# Tuning a nanobody against a Bacillus cereus group RNA polymerase

The target is RNA polymerase from the Bacillus cereus group, possibly just one domain of it.

Target sequence: MRNVEELKGKSIEELNMPKGTIMLLQQNNVHTLYDLLQKTEDDFMQMVGVPQRRDTEGVHIVKRYFGRKELHLTLLEIEKYKVEYNIQ

Starting nanobody, numbered sequentially rather than by an antibody scheme: QVQLVESGGGSVQAGGSLRLSCAASGSISSIRKMGWFRQAPGKEREGVAALLIKYGLTYYADSVKGRFTVSLDNAKNTVYLQMNSLKPEDTALYYCAASRSRTSLLIRPSEVDYWGQGTQVTVSA

In silico complex, binder last:
Amino acid sequence: MRNVEELKGKSIEELNMPKGTIMLLQQNNVHTLYDLLQKTEDDFMQMVGVPQRRDTEGVHIVKRYFGRKELHLTLLEIEKYKVEYNIQ
Amino acid sequence: QVQLVESGGGSVQAGGSLRLSCAASGSISSIRKMGWFRQAPGKEREGVAALLIKYGLTYYADSVKGRFTVSLDNAKNTVYLQMNSLKPEDTALYYCAASRSRTSLLIRPSEVDYWGQGTQVTVSA
Repeated sequence: MRNVEELKGKSIEELNMPKGTIMLLQQNNVHTLYDLLQKTEDDFMQMVGVPQRRDTEGVHIVKRYFGRKELHLTLLEIEKYKVEYNIQ
Repeated sequence: QVQLVESGGGSVQAGGSLRLSCAASGSISSIRKMGWFRQAPGKEREGVAALLIKYGLTYYADSVKGRFTVSLDNAKNTVYLQMNSLKPEDTALYYCAASRSRTSLLIRPSEVDYWGQGTQVTVSA
């Protein structure tokens, strides 16, 4: 029987999602699959990333937000793990 | 505390269309998702389409993608299922479903908090 505590040792880098979405989650203190499962839809949609872009004029900060596409992909991955670990 | 009332079921020939409606009433402020499940005789109840109300996110079972469309009229608290290009295998009892969950898609029957009574859809060859 699988224990949900095992997910504390599993990185969100195992998720089948774009690297940019994974980095956004990490910037918002989501690092493990256990962390991911503690978040609600509202938590995700409030996440802000601060990616930096460097060019000849200096460092530019471009804010990123968790959008509906990212939410959809993330919820589908969460559903897979809920089924595997029998989480409601 | 939540009532779901379906309507719009019936019989049609293959290739035809139907539009199902589900009116929600009662303590509906806590409902986060609404959608449709179906159950054919001898089969398990399966998710067909769902809508995450706050963010407008929709999903569809692979068997209905491109043919069915779920939508919501917030003013009437009514969710619709537009069913086009109907096939005999779409014959089933269709249930409106609602969930308070803040974390789940409405894919599995175990995620449903409120069920409607069901409306029959029959598609003839």

All structures and outcomes below are computed predictions, and none comes from an experiment.

## 1. L57N and R108I

The starting design is the first reference. Its CDR2 residue Leu57 rests against target His72, while Arg108 in CDR3 forms a salt bridge with target Glu79 and touches Val83.

Computed binding goes down sharply, and the variant cannot be placed reliably on the target. Losing a hydrophobic contact and a charge pair together may be too costly, though their shares cannot be separated.

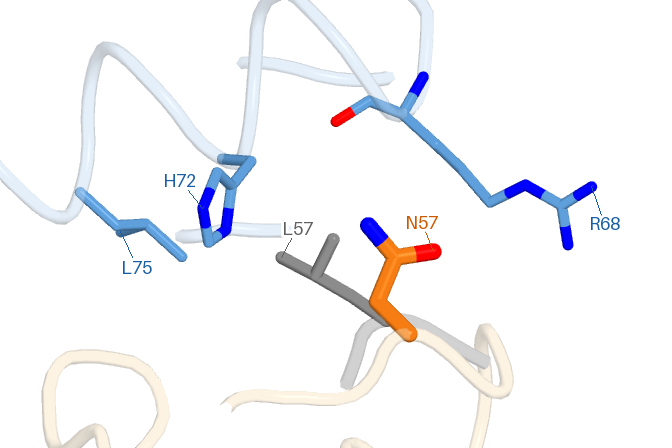
L57N, overlaid on the reference pose near target Arg68, His72 and Leu75, with the old side chain gray, the new one orange and target residues blue. The close-ups each come from a single predicted structure, whose polar contacts are dashed; a bond that most other predictions lack is treated as absent in the text.

## 2. L105I

Leu105 in CDR3 lies against target Leu75 and Leu76.

The modelled interface improves, making this the reference. Ile105 contacts Leu75 and Glu79, and binder Tyr59 picks up a contact with target His72. Isoleucine stays hydrophobic but branches closer to the backbone, which may fit this helix surface better.

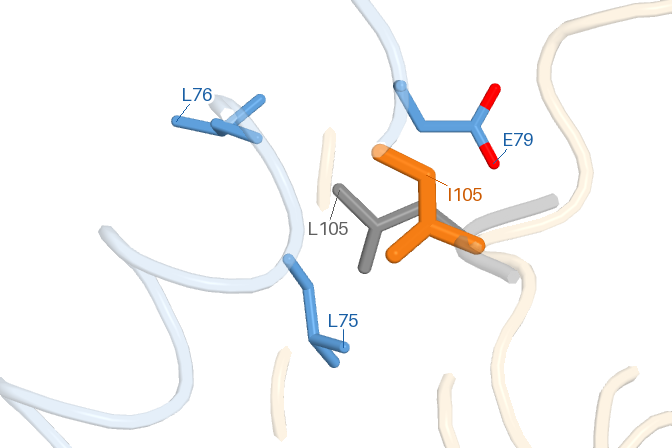
L105I beside target Leu75, Leu76 and Glu79.

## 3. Y59F and S110L

Tyr59 in CDR2 touches target His72 and Leu76 and hydrogen-bonds to the His72 backbone. Ser110 in CDR3 hydrogen-bonds to target Gln88.

The result is a predicted gain, and both changes enter the reference. Phe59 meets His72, Leu75 and Leu76, while Leu110 leans on Gln88. Each gives up a hydrogen bond for nonpolar contact, plausibly a good trade beside the target's leucines, but either could be responsible.

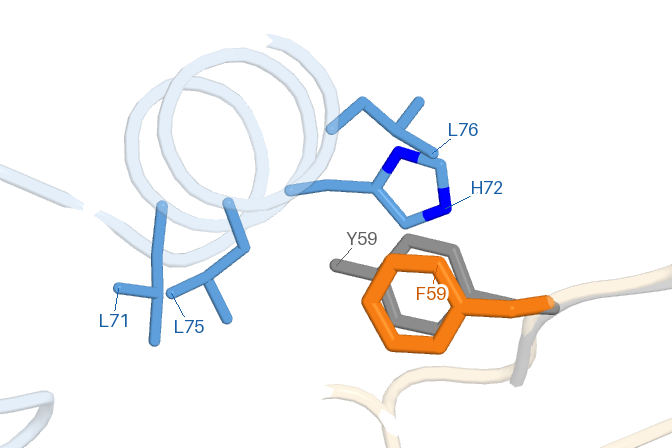
Y59F among target Leu71, His72, Leu75 and Leu76.

## 4. S101H and L110F

In CDR3, Ser101 only grazes target Glu41, and Leu110 contacts target Gln88.

The modelled interaction gets weaker. His101 and Phe110 reach the same partners as before. Binder Thr103 gains contact with target Leu75, but binder Arg102 loses its backbone hydrogen bond to Glu41, suggesting that the added bulk shifts the loop.

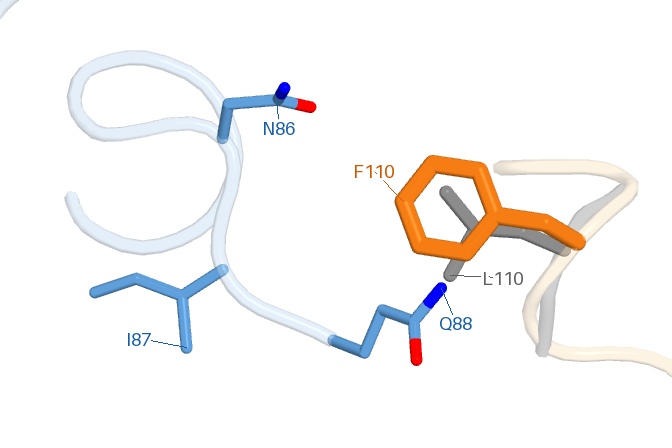
L110F near target Asn86, Ile87 and Gln88.

## 5. Y55F and L110Y

Tyr55 in CDR2 nestles against target Glu41, Met45 and Leu71 and hydrogen-bonds to Asp42. Leu110 sits against target Gln88.

This pair is predicted to destabilize the complex. Phe55 keeps the packing and has a backbone hydrogen bond to target Arg68, but lacks the hydroxyl for Asp42. Tyr110 adds a hydrogen bond to the target's Ile87 backbone, while binder Arg108 ends up near the like-charged target Lys82. The missing hydroxyl or that repulsion could explain the loss.

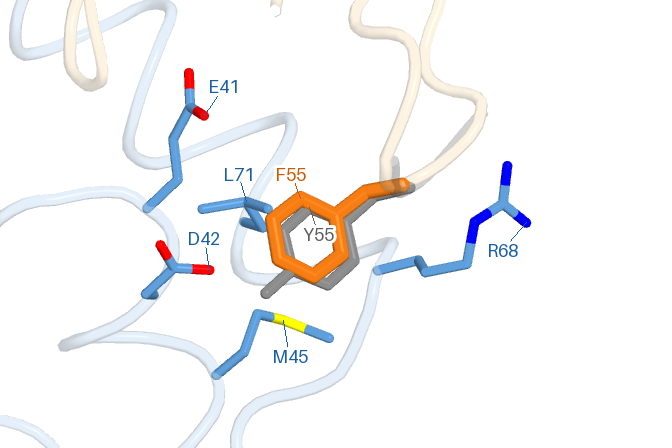
Y55F with target Glu41, Asp42, Met45, Arg68 and Leu71.

## 6. K33H and Y55L

Lys33 in CDR1 forms a salt bridge with target Glu41. Tyr55 contacts that same glutamate, along with Asp42, Met45 and Leu71.

A large predicted loss follows, with no dependable binding pose. Histidine is shorter than lysine and mostly neutral, and leucine has neither ring nor hydroxyl, so both probably loosen the hold on the acidic patch.

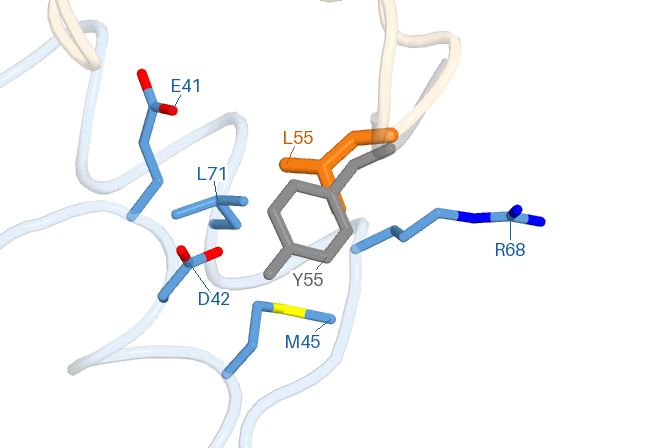
Y55L, overlaid on the reference pose near target Glu41, Asp42, Met45 and Leu71.

## 7. G56S

Gly56 in CDR2 has no consistent contact with the target.

Computed binding is essentially unchanged, so the reference keeps glycine. Ser56 makes a backbone hydrogen bond to target Arg68, while binder Ile107 loses contact with target Glu79. Serine seems tolerated without offering a net benefit here.

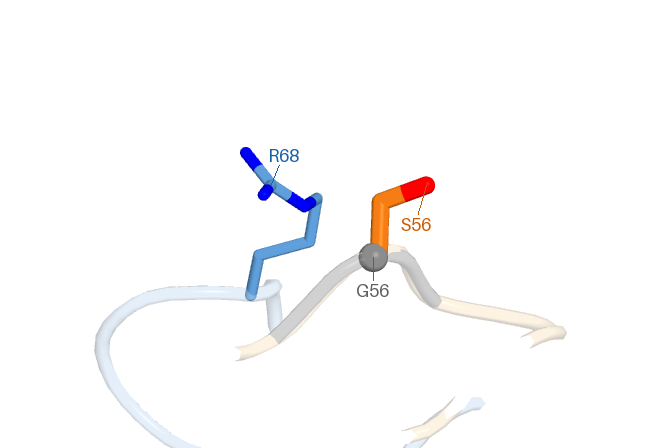
G56S beside target Arg68.

## 8. R32K and L52F

Arg32 in CDR1 forms salt bridges with target Glu41 and Asp42, and Leu52 in CDR2 touches Glu41.

The modelled interface deteriorates badly. Phe52 keeps Glu41 and also reaches target Leu75, but Lys32 has no lasting contact. Arginine's longer reach and broad guanidinium group may matter beyond its charge, although crowding by the new ring could also contribute.

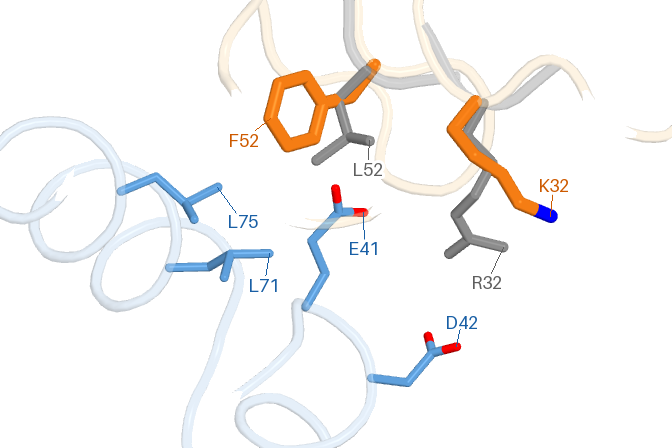
R32K and L52F near target Glu41, Asp42, Leu71 and Leu75.

## 9. K54E and S104G

Lys54 in CDR2 pairs with target Asp42. Ser104 in CDR3 brushes target Glu41 and Lys82.

The modelled interaction gets much weaker, and no trustworthy pose emerges. Placing a negative charge beside Asp42 is the likelier culprit, but glycine may also make CDR3 too flexible.

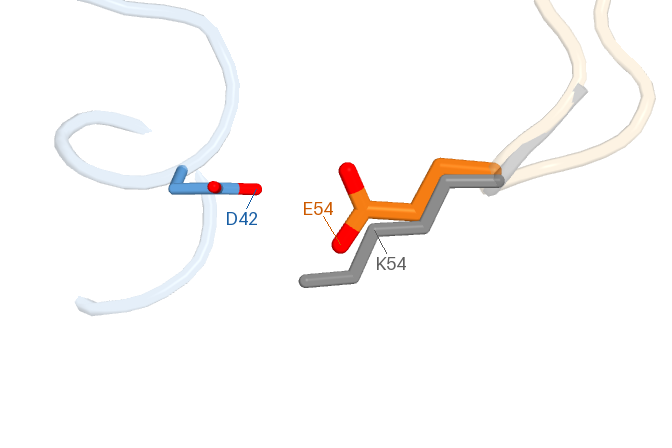
K54E, overlaid on the reference pose beside target Asp42.

## 10. T103D and L110Y

In CDR3, Thr103 rests on target Thr40, and Leu110 on target Gln88.

Computed binding goes down. Asp103 only skims target Lys39, Thr40, Glu41 and Lys82, forming no salt bridge with either lysine. Tyr110 again hydrogen-bonds to the Ile87 backbone. Lost threonine packing may be the cost, though tyrosine at 110 also features in the weaker variant 5.

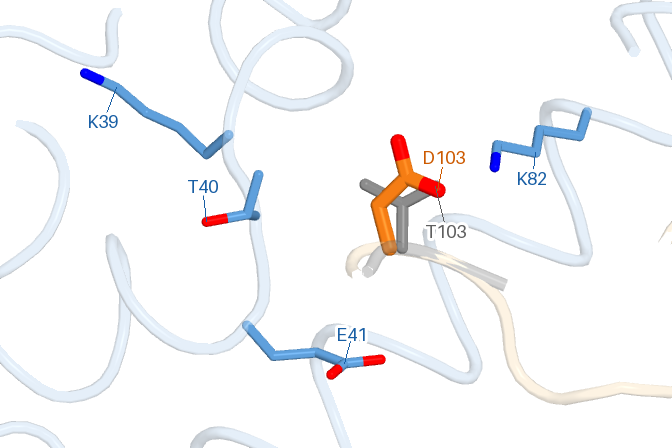
T103D near target Lys39, Thr40, Glu41 and Lys82.

## 11. L57D

In the reference, Leu57 lies against target Arg68, Leu71 and His72.

This change alone brings a predicted loss. Asp57 touches and hydrogen-bonds to His72 but leaves the other partners. Binder Arg32 and Leu52 lose their contacts with target Glu41, and binder Thr58 loses its backbone hydrogen bond to His72. Leucine's nonpolar bulk apparently helps seat the surrounding loops.

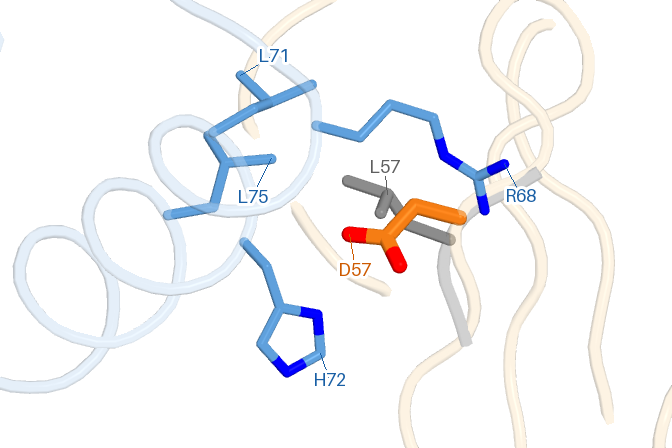
L57D near target Arg68, Leu71, His72 and Leu75.

## 12. G56S and I107L

Gly56 has no regular target partner, while Ile107 in CDR3 touches target Glu79.

Together these changes are predicted to stabilize the complex, and the variant becomes the reference. Ser56 again makes the backbone hydrogen bond to target Arg68, and Leu107 has no persistent target contact. Since G56S alone was neutral, I107L appears to make the difference, at least alongside serine. The contacts do not explain why.

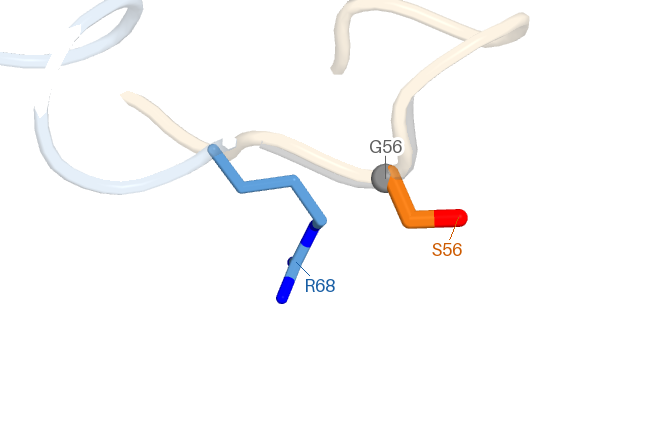
G56S next to target Arg68.

## 13. R108L and L110V

Arg108 forms a salt bridge with target Glu79 and touches Val83, while Leu110 meets target Gln88.

The modelled interface deteriorates. Leu108 still contacts Glu79 and Val83, and Val110 still reaches Gln88. The missing charge pair is the likeliest cause, although the smaller valine may contribute.

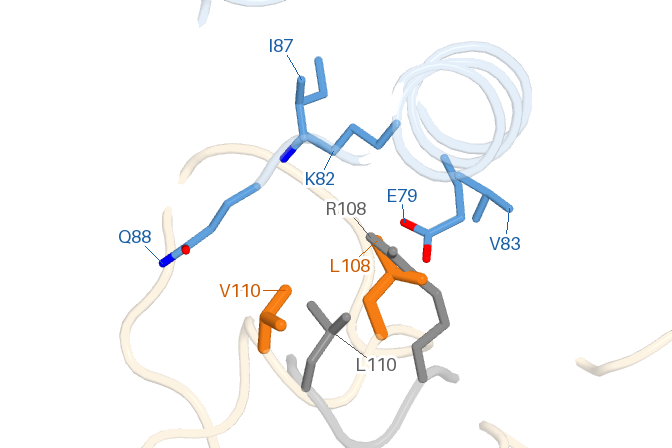
R108L and L110V near target Glu79, Val83 and Gln88.

## 14. S101L and L110S

Ser101 lies just within reach of target Glu41, and Leu110 rests against target Gln88.

Computed binding goes down steeply. Leu101 adds no real contact, and Ser110 recovers its original hydrogen bond to Gln88. Binder Arg108 leaves target Val83 and sits near Lys82. As in variant 4, a bigger residue at 101 or the removal of Leu110 may unsettle CDR3.

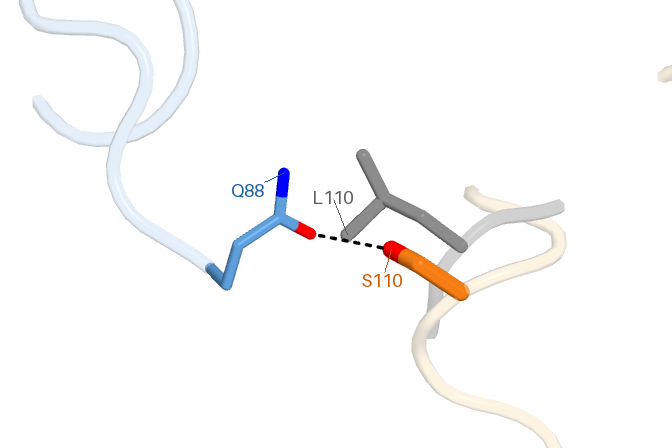
L110S beside target Gln88.

## 15. S56G and I105L

Ser56 hydrogen-bonds through its backbone to target Arg68, and Ile105 contacts target Leu75 and Glu79. Both changes restore starting residues.

The modelled interaction gets weaker. Gly56 keeps the backbone bond, so that bond does not require serine. Leu105 touches Leu75, Leu76 and Glu79, yet the wider contact brings no advantage. This agrees with the preference for isoleucine in variant 2, though glycine may share the blame.

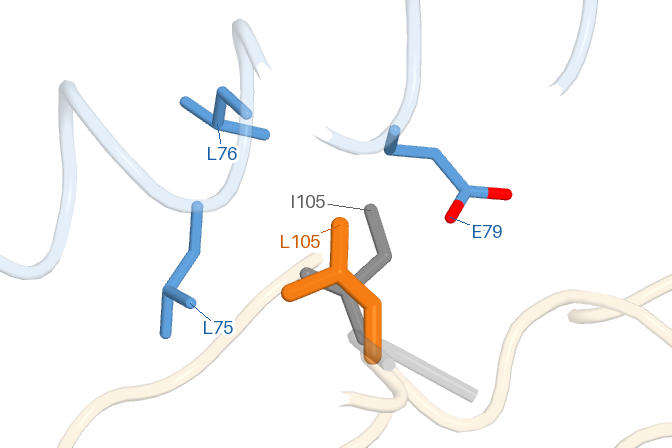
I105L beside target Leu75, Leu76 and Glu79.

## 16. L52R and T103N

Leu52 touches target Glu41. Thr103 now contacts target Thr40 and hydrogen-bonds to Lys82 and, through the backbone, to Glu41.

These changes are predicted to destabilize the complex severely. Arg52 forms a salt bridge with Glu41 and reaches target Leu75, while Asn103 has only a backbone hydrogen bond to Lys82. Elsewhere, the binder loses the salt bridges from Arg32 to Asp42 and from Lys33 to Glu41, plus the Arg102 backbone bond. The extra arginine may displace existing partners of the acidic patch, or asparagine may reshape CDR3.

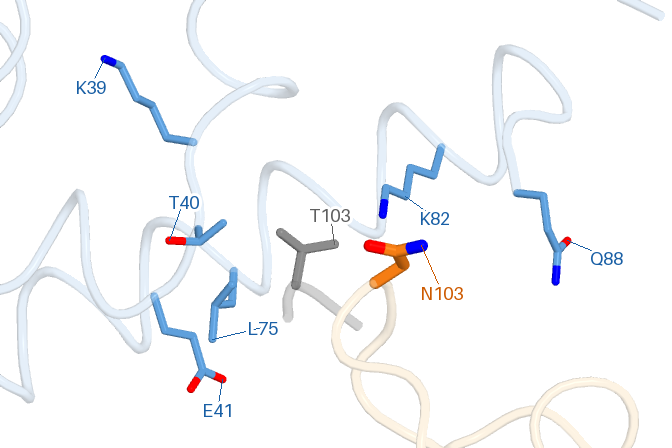
T103N near target Thr40, Glu41 and Lys82.

## 17. R102Y

Arg102 in CDR3 lies against target Thr40 and shares a backbone-to-backbone hydrogen bond with Glu41.

The predicted loss is large. Tyr102 touches Glu41 but keeps neither original interaction. The rigid ring probably pulls the backbone out of position, and removing positive charge near an acidic patch may add to the cost.

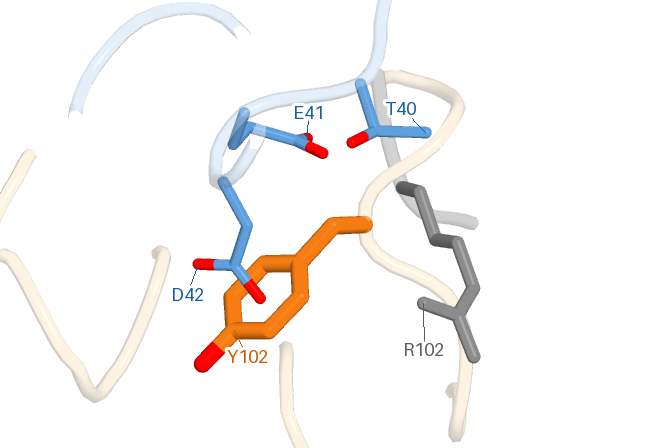
R102Y near target Thr40, Glu41 and Asp42.

## 18. I105T

Ile105 sits against target Leu75 and Glu79.

Computed binding goes down dramatically, leaving the pose uncertain. Threonine branches like isoleucine but is smaller and polar, so this site seems to need hydrophobic bulk as well as shape.

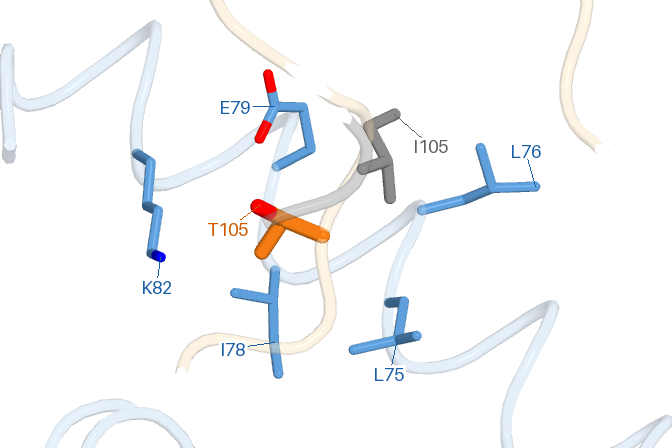
I105T, overlaid on the reference pose near target Leu75, Leu76 and Glu79.

## The resulting design and what the target wants

Variant 12 is the best overall, carrying G56S, Y59F, L105I, I107L and S110L. Its predicted binding is far stronger than the starting design's, with moderate confidence in the modelled interface.

Final sequence: QVQLVESGGGSVQAGGSLRLSCAASGSISSIRKMGWFRQAPGKEREGVAALLIKYSLTFYADSVKGRFTVSLDNAKNTVYLQMNSLKPEDTALYYCAASRSRTSILLRPLEVDYWGQGTQVTVSA

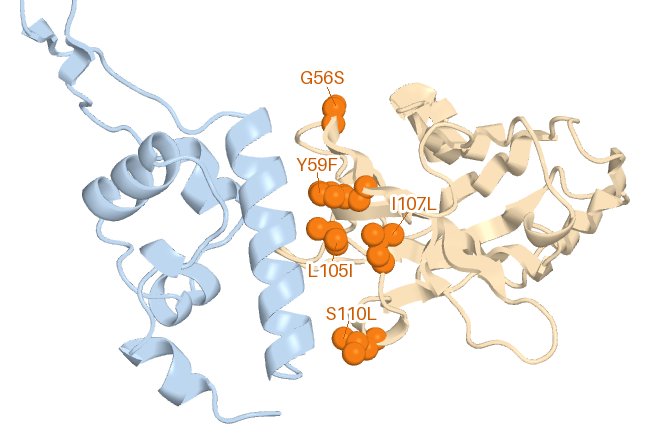
The final complex, with the target pale blue, the binder pale orange and side chains that differ from the start as orange spheres.

Around target Glu41 and Asp42, the predictions favor keeping the binder's positive Arg32, Lys33 and Lys54. Tyr55 adds a hydroxyl for Asp42 and a ring for Met45 and Leu71, while Arg102 and Thr103 hold target Thr40 and Glu41.

Along the target helix from Arg68 to Glu79, they favor hydrophobic binder residues: Leu57, Phe59 and especially Ile105. Further along, binder Arg108 supplies a positive partner for Glu79, and Leu110 rests on Gln88. Leu107 with Ser56 is also favored, for reasons that remain unclear.

The predictions argue against polar residues at binder positions 57 and 105 and an aromatic at 102. With less certainty, because the changes came in pairs, they also disfavor removing the interface's positive charges, enlarging 52 or 101, and placing aromatics at 110. A new hydrogen bond or salt bridge is a poor trade when it costs the packing and charge pairs already in place.